User: The target is a YkgJ family cysteine cluster protein from Aminithiophilus ramosus.

Target sequence: MDGPKSDKPWWWTGLKFECLGCGRCCRGEPGAIWFTEEEERMLAARIASNLEEFRRRYVTGRYGRPSIVEKANGECRLLDGATGRCTVYGLRPLQCRLFPFWPSLLASPRAWMEESRRCPGMNQGKEHSGEEIAALL

Starting nanobody, numbered sequentially along the chain: QVQLVETGGGLVQAGGSLRLSCATSGFISYIDLVGWYRQAPGKERELVASILGRDGTSYADSVKGRFTISRDNAKNTISLEMNSLKPDDTAVYYCNIMSFGRYGGNNWGQGTQVTVSS

Predicted complex (target, then binder):
Amino acid sequence: MDGPKSDKPWWWTGLKFECLGCGRCCRGEPGAIWFTEEEERMLAARIASNLEEFRRRYVTGRYGRPSIVEKANGECRLLDGATGRCTVYGLRPLQCRLFPFWPSLLASPRAWMEESRRCPGMNQGKEHSGEEIAALL
Amino acid sequence: QVQLVETGGGLVQAGGSLRLSCATSGFISYIDLVGWYRQAPGKERELVASILGRDGTSYADSVKGRFTISRDNAKNTISLEMNSLKPDDTAVYYCNIMSFGRYGGNNWGQGTQVTVSS
Repeated sequence: MDGPKSDKPWWWTGLKFECLGCGRCCRGEPGAIWFTEEEERMLAARIASNLEEFRRRYVTGRYGRPSIVEKANGECRLLDGATGRCTVYGLRPLQCRLFPFWPSLLASPRAWMEESRRCPGMNQGKEHSGEEIAALL
Repeated sequence: QVQLVETGGGLVQAGGSLRLSCATSGFISYIDLVGWYRQAPGKERELVASILGRDGTSYADSVKGRFTISRDNAKNTISLEMNSLKPDDTAVYYCNIMSFGRYGGNNWGQGTQVTVSS
């Protein structure tokens, strides 16, 4: 009989997070920032004259799907480097909206802890239950 | 690294159907790009179908209307339903998950053979 040990993930008891608007997660090497067709339409309407201009200025291919391009310095093209704020915060693609609850960061306590050194909003703020986190995945 | 195991391949006559399944060792998230690729002998691996997000499916022109990709995150599985199979669909089919983030990666299964006889 399974005792108190569970096959639940290490984060089942919950994790704290609140976004402090620091922009640090938009720096580094995410590899790809994919977006859906609906997200593309919303972004293009916000920051471009039309879809073709949006694709030309902001989009590159990553593994067969469109992705937001990076600046030469490796930062997300949509990060305002002077303020550290995302220029489209309310319209961020799903990956960005779900940060830090990514499979890669949730893979181990170590992965979570290492990212928390970069993101000051991790381990503080709202408690997200294991059930809430599982639903995001 | 996420481990991927494809099943469901085999020999089928033209016009037949197969359902491929890919079991994963880790959680599949809607931020992951998941897909099926295939490689015939002497050819490069090509994308067959992919899913991004909850409903962003994409298909190669050669399989549109015949193949359906799906995912079941609760079961950690990705499926490819293949109908109206043609000899040109003969290939090794690979499941693929591309996970975003510092600890993510490009993960491939070992493949499952699909052979369509005329």

Expert: All structures and binding outcomes here are computed predictions, not experimental measurements.

User: What do the nanobody substitutions I31V in CDR1 and S50T and L52H in CDR2 do?

Expert: This variant scores below the starting sequence, which stays as the parent sequence. Neither is placed reliably on the target, so there are no contacts to explain the difference.

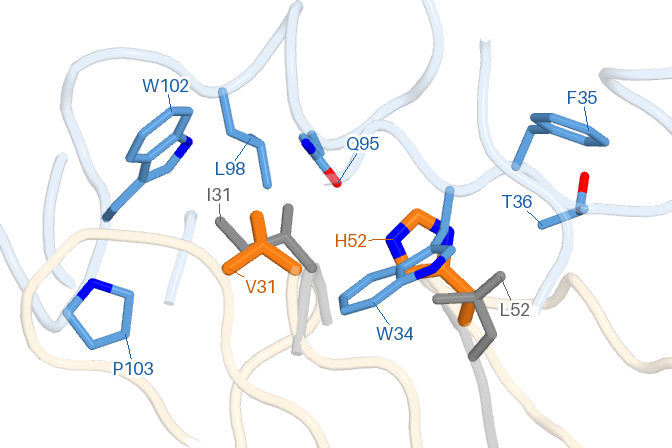
I31V and L52H near target W34, Q95 and W102, with old side chains in gray, new ones in orange and target residues in blue. Each close-up shows one of several predicted models, with close polar atoms joined by dashes; the text counts only contacts that most of the models share.

User: What about Y30R in CDR1?

Expert: Predicted binding is improved, and Y30R enters the parent sequence. The nanobody now takes a defined position, with R30 lying against target L94 and L137 and hydrogen bonding to the backbone of target L136. Arginine probably suits this spot because its long stem can meet the leucines while its tip reaches a backbone oxygen.

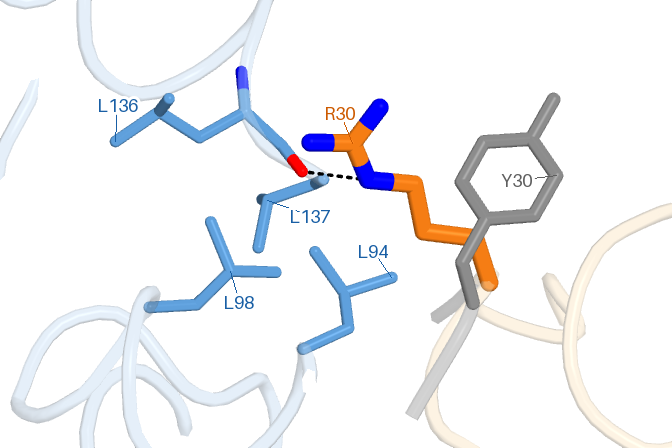
Y30R with target L94, L136 and L137.

User: And F100P in CDR3?

Expert: It is a better predicted binder, so P100 is carried forward. F100 contacts target Q95 and W102, whereas proline keeps only Q95, and binder L52 loses target R65. These losses do not explain the gain, though proline may stiffen the loop in a useful shape.

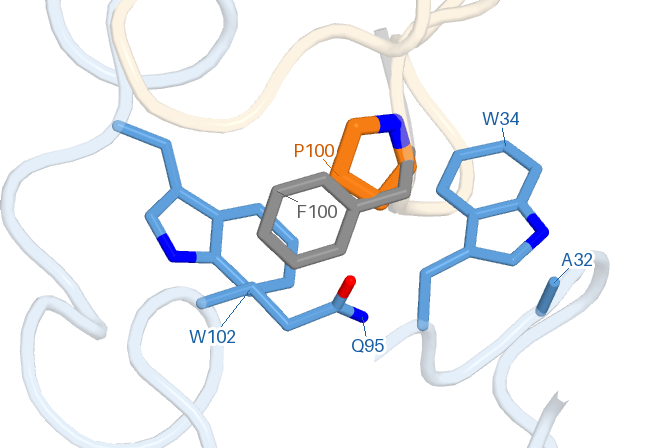
F100P with target W34, Q95 and W102.

User: How does F27W in CDR1 fare with G56R in CDR2?

Expert: Predicted binding is weaker, and the parent sequence stands. W27 rests against target L137, which F27 only grazes. R56 keeps glycine's backbone hydrogen bond to target R65 but brings a positive charge close to that arginine. Repulsion may contribute, although the two substitutions are not separated.

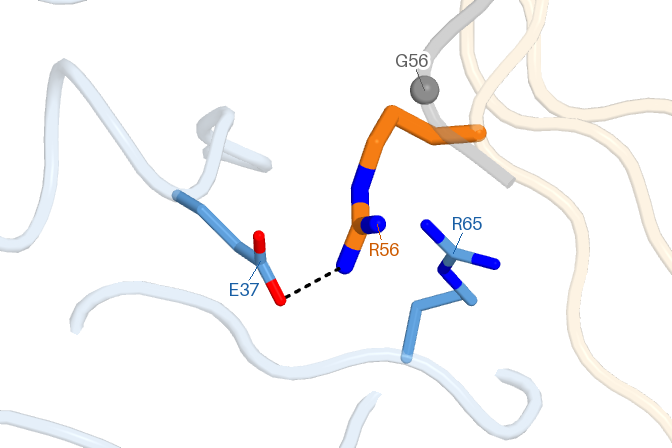
G56R with target E37 and R65.

User: What happens with L52R in CDR2 plus R102E and Y103F in CDR3?

Expert: The variant scores far below the parent sequence and has no reliable placement. In the parent sequence, binder L52 meets target W34 and F35, binder Y103 meets target L105, and binder R102 sits near target R118. Glutamate could ease that last repulsion, but a charge against the aromatic pair may cost more. No single substitution can be blamed.

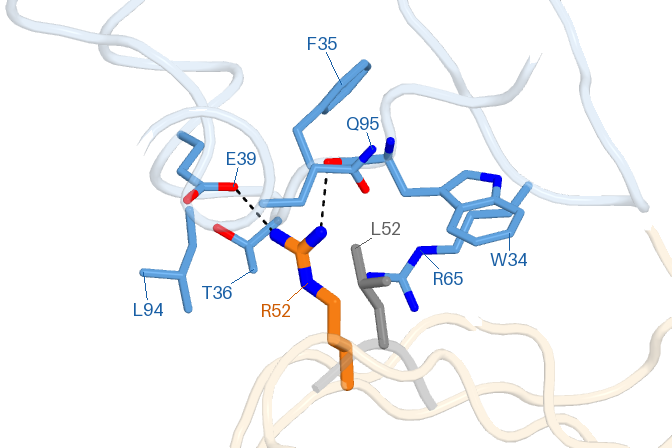
L52R with target W34, F35 and R65.

User: What about S29L and R30I in CDR1, with Y103N?

Expert: Predicted binding is greatly reduced, so none is kept. L29 contacts target P103 as serine does. I30 retains target L94 but loses L137 and the hydrogen bond to L136. N103 gives up tyrosine's contact with target L105 and only brushes S104 and E114. Shortening the side chains at binder positions 30 and 103 plausibly loosens both loops.

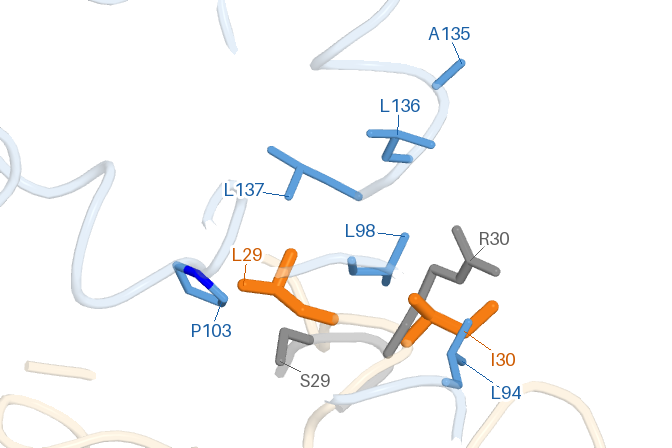
R30I and S29L with target L94, P103, L136 and L137.

User: What does L33H in CDR1 do alone?

Expert: It is predicted to destabilize the complex, and the parent sequence keeps L33. Histidine preserves the contacts with target W34 and R65 and adds a hydrogen bond to R65. However, binder L47 loses target G64, while binder S58 and G56 lose their packing and backbone hydrogen bond, respectively, with R65. In this setting, the new bond seems to come at its neighbors' expense.

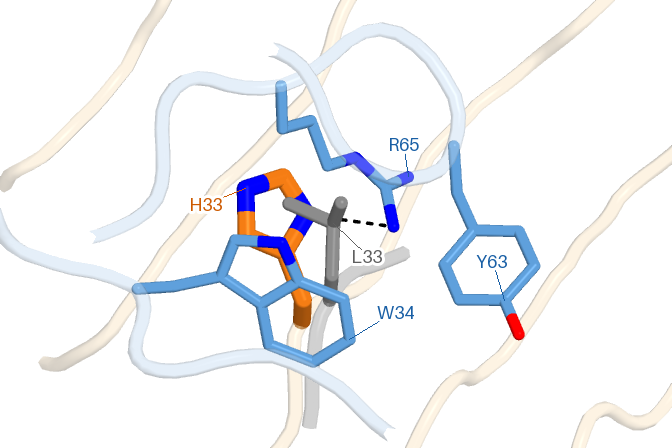
L33H with target W34, Y63 and R65.

User: And F27W paired with G56K?

Expert: This is a poorer predicted binder and is not adopted. W27 goes beyond phenylalanine's faint contact to lie against target P103 and L137. K56 forms a salt bridge with target E37, but the backbone hydrogen bond to target R65 disappears. Both variants that replace G56 do worse, which may reflect a need for glycine's flexibility, though both also carry F27W.

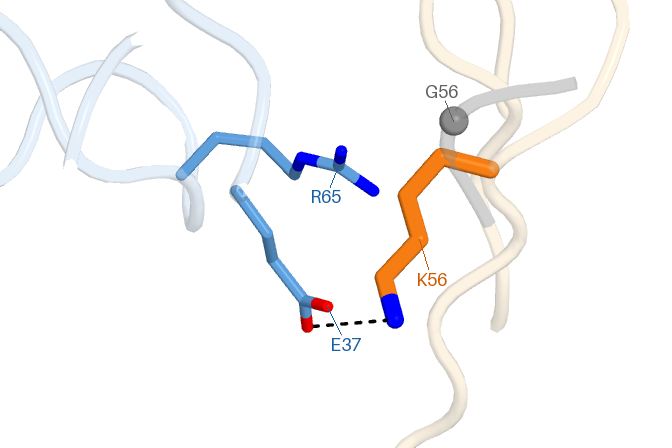
G56K with target E37 and R65.

User: How does S29I compare?

Expert: Predicted binding is much weaker, so S29 stays. Serine sits against target P103, while isoleucine finds no lasting contact, even though binder I31 gains target L98. A bulky, branched side chain probably fits this part of the loop poorly.

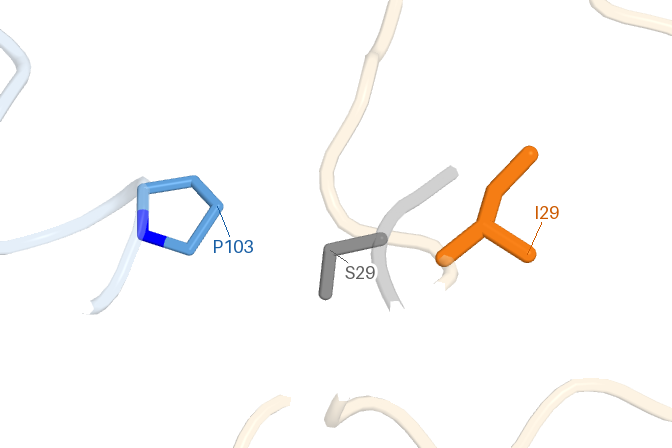
S29I with target P103.

User: What about L33F with S50R?

Expert: The pair scores far below the parent sequence and is dropped. No dependable binding arrangement remains. Beforehand, binder L33 touches target W34 and R65, and binder S50 hydrogen bonds to R65. Two larger side chains may crowd this area, and R50 would put a like charge beside the target arginine.

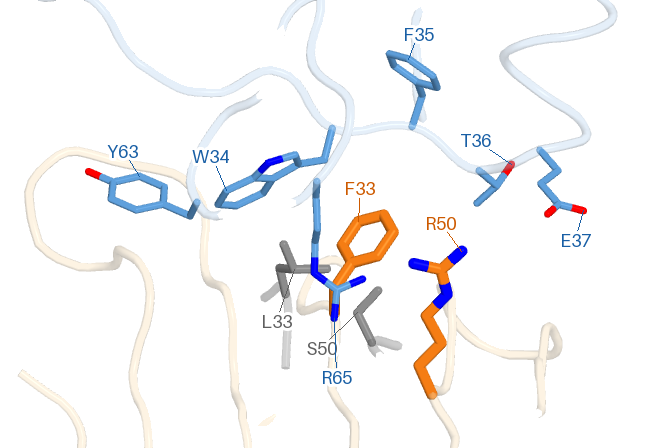
L33F and S50R with target W34, Y63 and R65.

User: What comes of S29L together with P100V and G101Y in CDR3?

Expert: Predicted binding is sharply reduced, leaving the parent sequence as it is. There, binder S29 meets target P103, binder P100 meets target Q95, and binder G101 skims target P30 and W102. The variant cannot be placed with confidence. Replacing both proline and glycine could reshape CDR3, but enlarging position 29 may also matter.

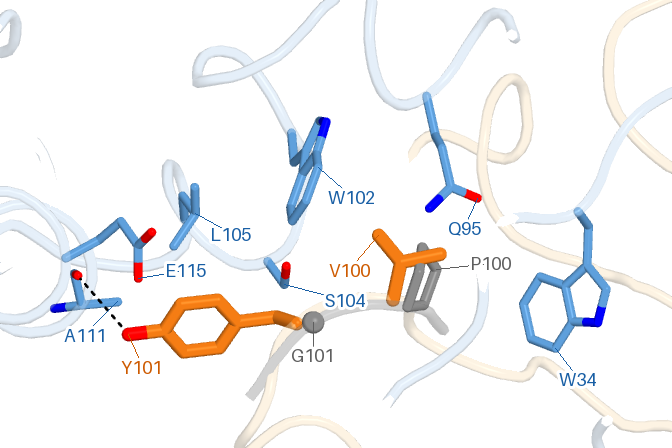
P100V and G101Y with target Q95, W102 and S104.

User: And S58Y in CDR2?

Expert: Predicted binding is essentially unchanged, and the parent sequence keeps serine. Either side chain lies against target R65, so the ring finds no new partner here.

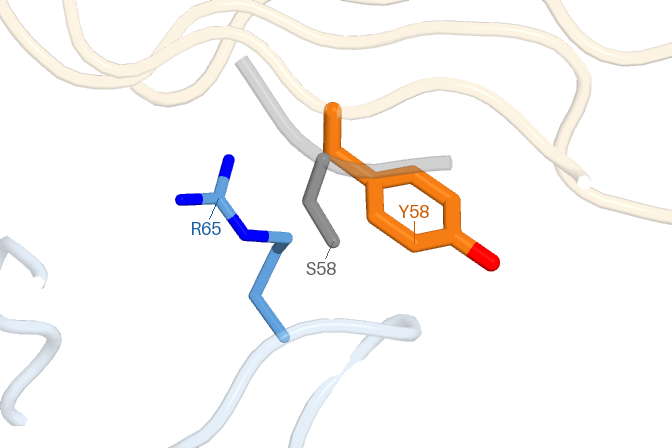
S58Y with target R65.

User: What does I31M do?

Expert: It scores below the parent sequence and is set aside. Isoleucine contacts target L94, Q95, W102 and P103, and methionine trades L94 for L98. This largely nonpolar patch may prefer a compact, branched side chain to a long, flexible one.

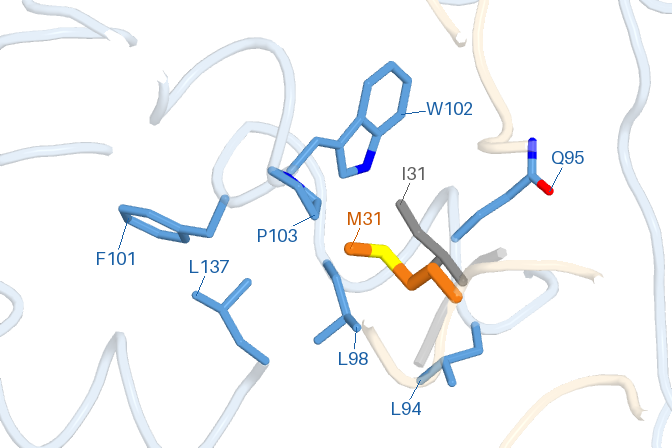
I31M with target L94, Q95, L98, W102 and P103.

User: How about R30H with P100F and G104R in CDR3?

Expert: Predicted binding is weaker, so none is carried forward. H30 loses target L94 and the L136 hydrogen bond, and hardly reaches L137. R104 has no stable partner, where glycine lightly touches target S104. F100 regains target W102, and binder I31 and L52 pick up target L98 and R65, respectively. Removing two earlier favorable substitutions, R30 and P100, probably outweighs these additions.

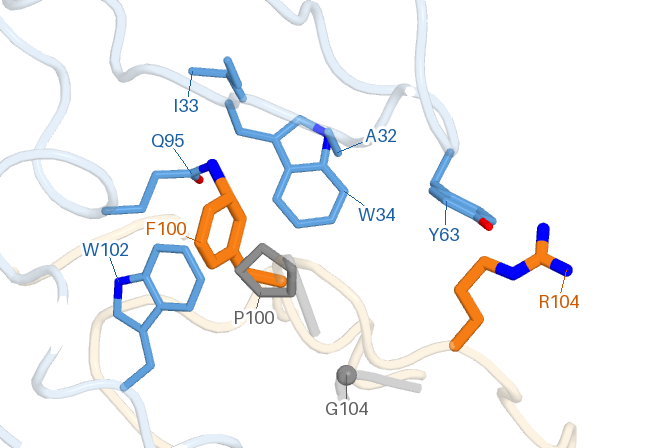
P100F and G104R with target W34, Y63, Q95 and W102.

User: What if S58Y is combined with N106D in CDR3?

Expert: The pair is predicted to stabilize the complex, and both join the parent sequence. Y58 contacts target R65 as serine does, while D106 loses asparagine's faint touch on target Y63. The gains lie elsewhere: binder Y103 meets target G31 and hydrogen bonds to the A32 backbone, binder I31 adds target L98, and binder R102 is no longer near target R118. Since S58Y alone is neutral, N106D seems to matter, by itself or with Y58, perhaps by repositioning CDR3.

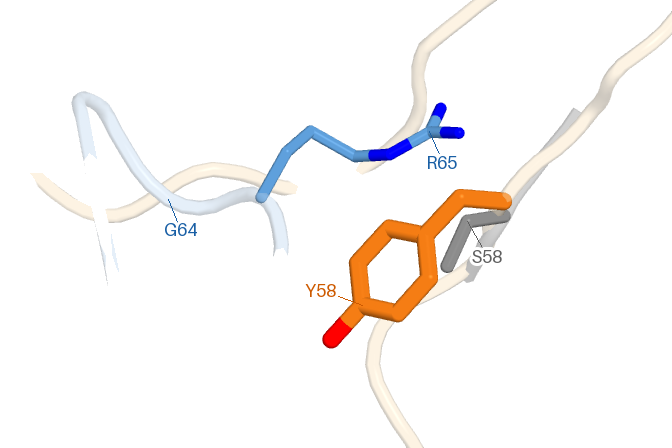
S58Y with target G64 and R65.

User: What do F27W, I31V and L33H do together?

Expert: Predicted binding is stronger, and this variant becomes the parent sequence. W27 keeps the contact with target L137. V31 holds target Q95, L98 and P103 but releases L94 and W102, and H33 holds target W34 but releases R65. Binder Y103 gains a hydrogen bond to target Q95.

Each substitution appears earlier in a poorer variant, so context seems important. H33 no longer engages R65, which may leave that arginine to CDR2, but the contacts do not show which substitution helps.

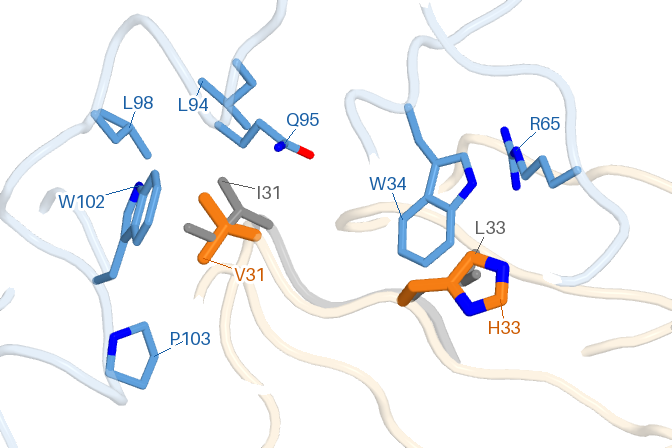
I31V and L33H with target W34, R65, Q95, L98 and P103.

User: And S29R, R30K and G101T?

Expert: This is a far poorer predicted binder, with no trustworthy placement, so the parent sequence stands. In it, binder S29 touches target P103, binder G101 grazes target W102 and S104, and binder R30 lies against target L94 and L137 while hydrogen bonding to the L136 and L137 backbones. Lysine keeps the charge but lacks arginine's broad hydrogen-bonding tip, and added bulk at 29 and 101 may distort the loops. Any of these could contribute.

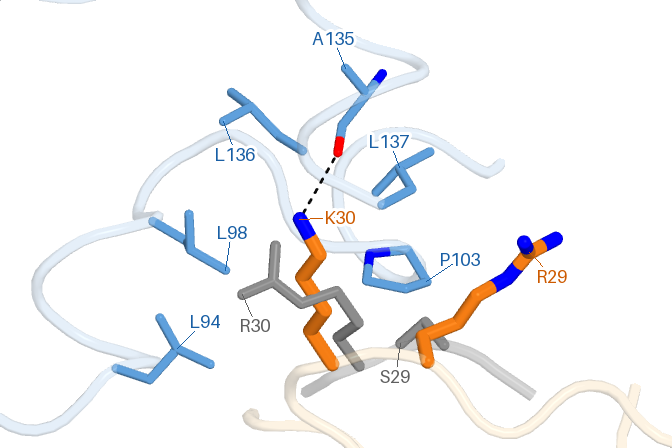
R30K and S29R with target L94, P103, L136 and L137.

User: Which design comes out best overall?

Expert: The one carrying F27W, Y30R, I31V, L33H, S58Y, F100P and N106D. It scores far above the start, and its predicted interface is moderately confident.

Final sequence: QVQLVETGGGLVQAGGSLRLSCATSGWISRVDHVGWYRQAPGKERELVASILGRDGTYYADSVKGRFTISRDNAKNTISLEMNSLKPDDTAVYYCNIMSPGRYGGDNWGQGTQVTVSS

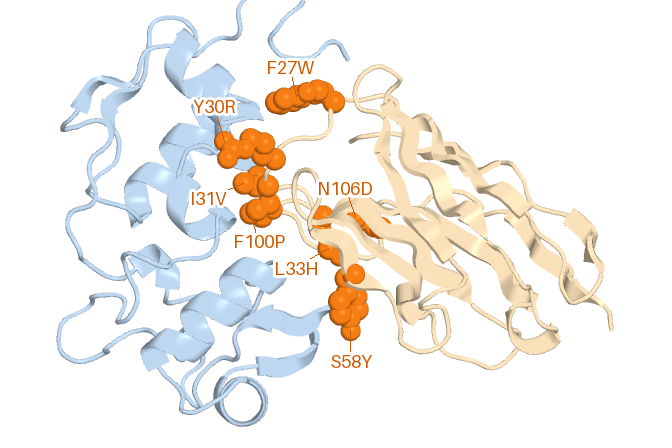
The whole final complex, with the target in pale blue, the binder in pale orange and side chains that differ from the start as orange spheres.

User: What does this target want from a binder?

Expert: In CDR1, the predictions favor arginine at 30 for target L94, L136 and L137, a small serine at 29 beside target P103, and a compact, branched residue at 31 against target Q95 and L98. An aromatic at 27 meets target L137. Histidine at 33 meets target W34, but is favored only in combination.

Target R65 is surrounded by uncharged binder residues: S50 and the G56 backbone supply hydrogen bonds, while L47, L52 and Y58 supply packing. The nonpolar L52 also covers target W34 and F35, and framework Y37 bonds to the backbone of target Y63.

In CDR3, the predictions favor proline at 100 against target Q95, and D106 when accompanied by Y58. Binder M98 and Y103 lie against target W34 and Y63, with Y103 also hydrogen bonding to target A32 and Q95.

The predictions argue against bulk at binder position 29 and methionine at 31. Less directly, since the evidence comes from combined substitutions, they disfavor positive charges at 50, 52 and 56, and replacing R30, G101 or Y103.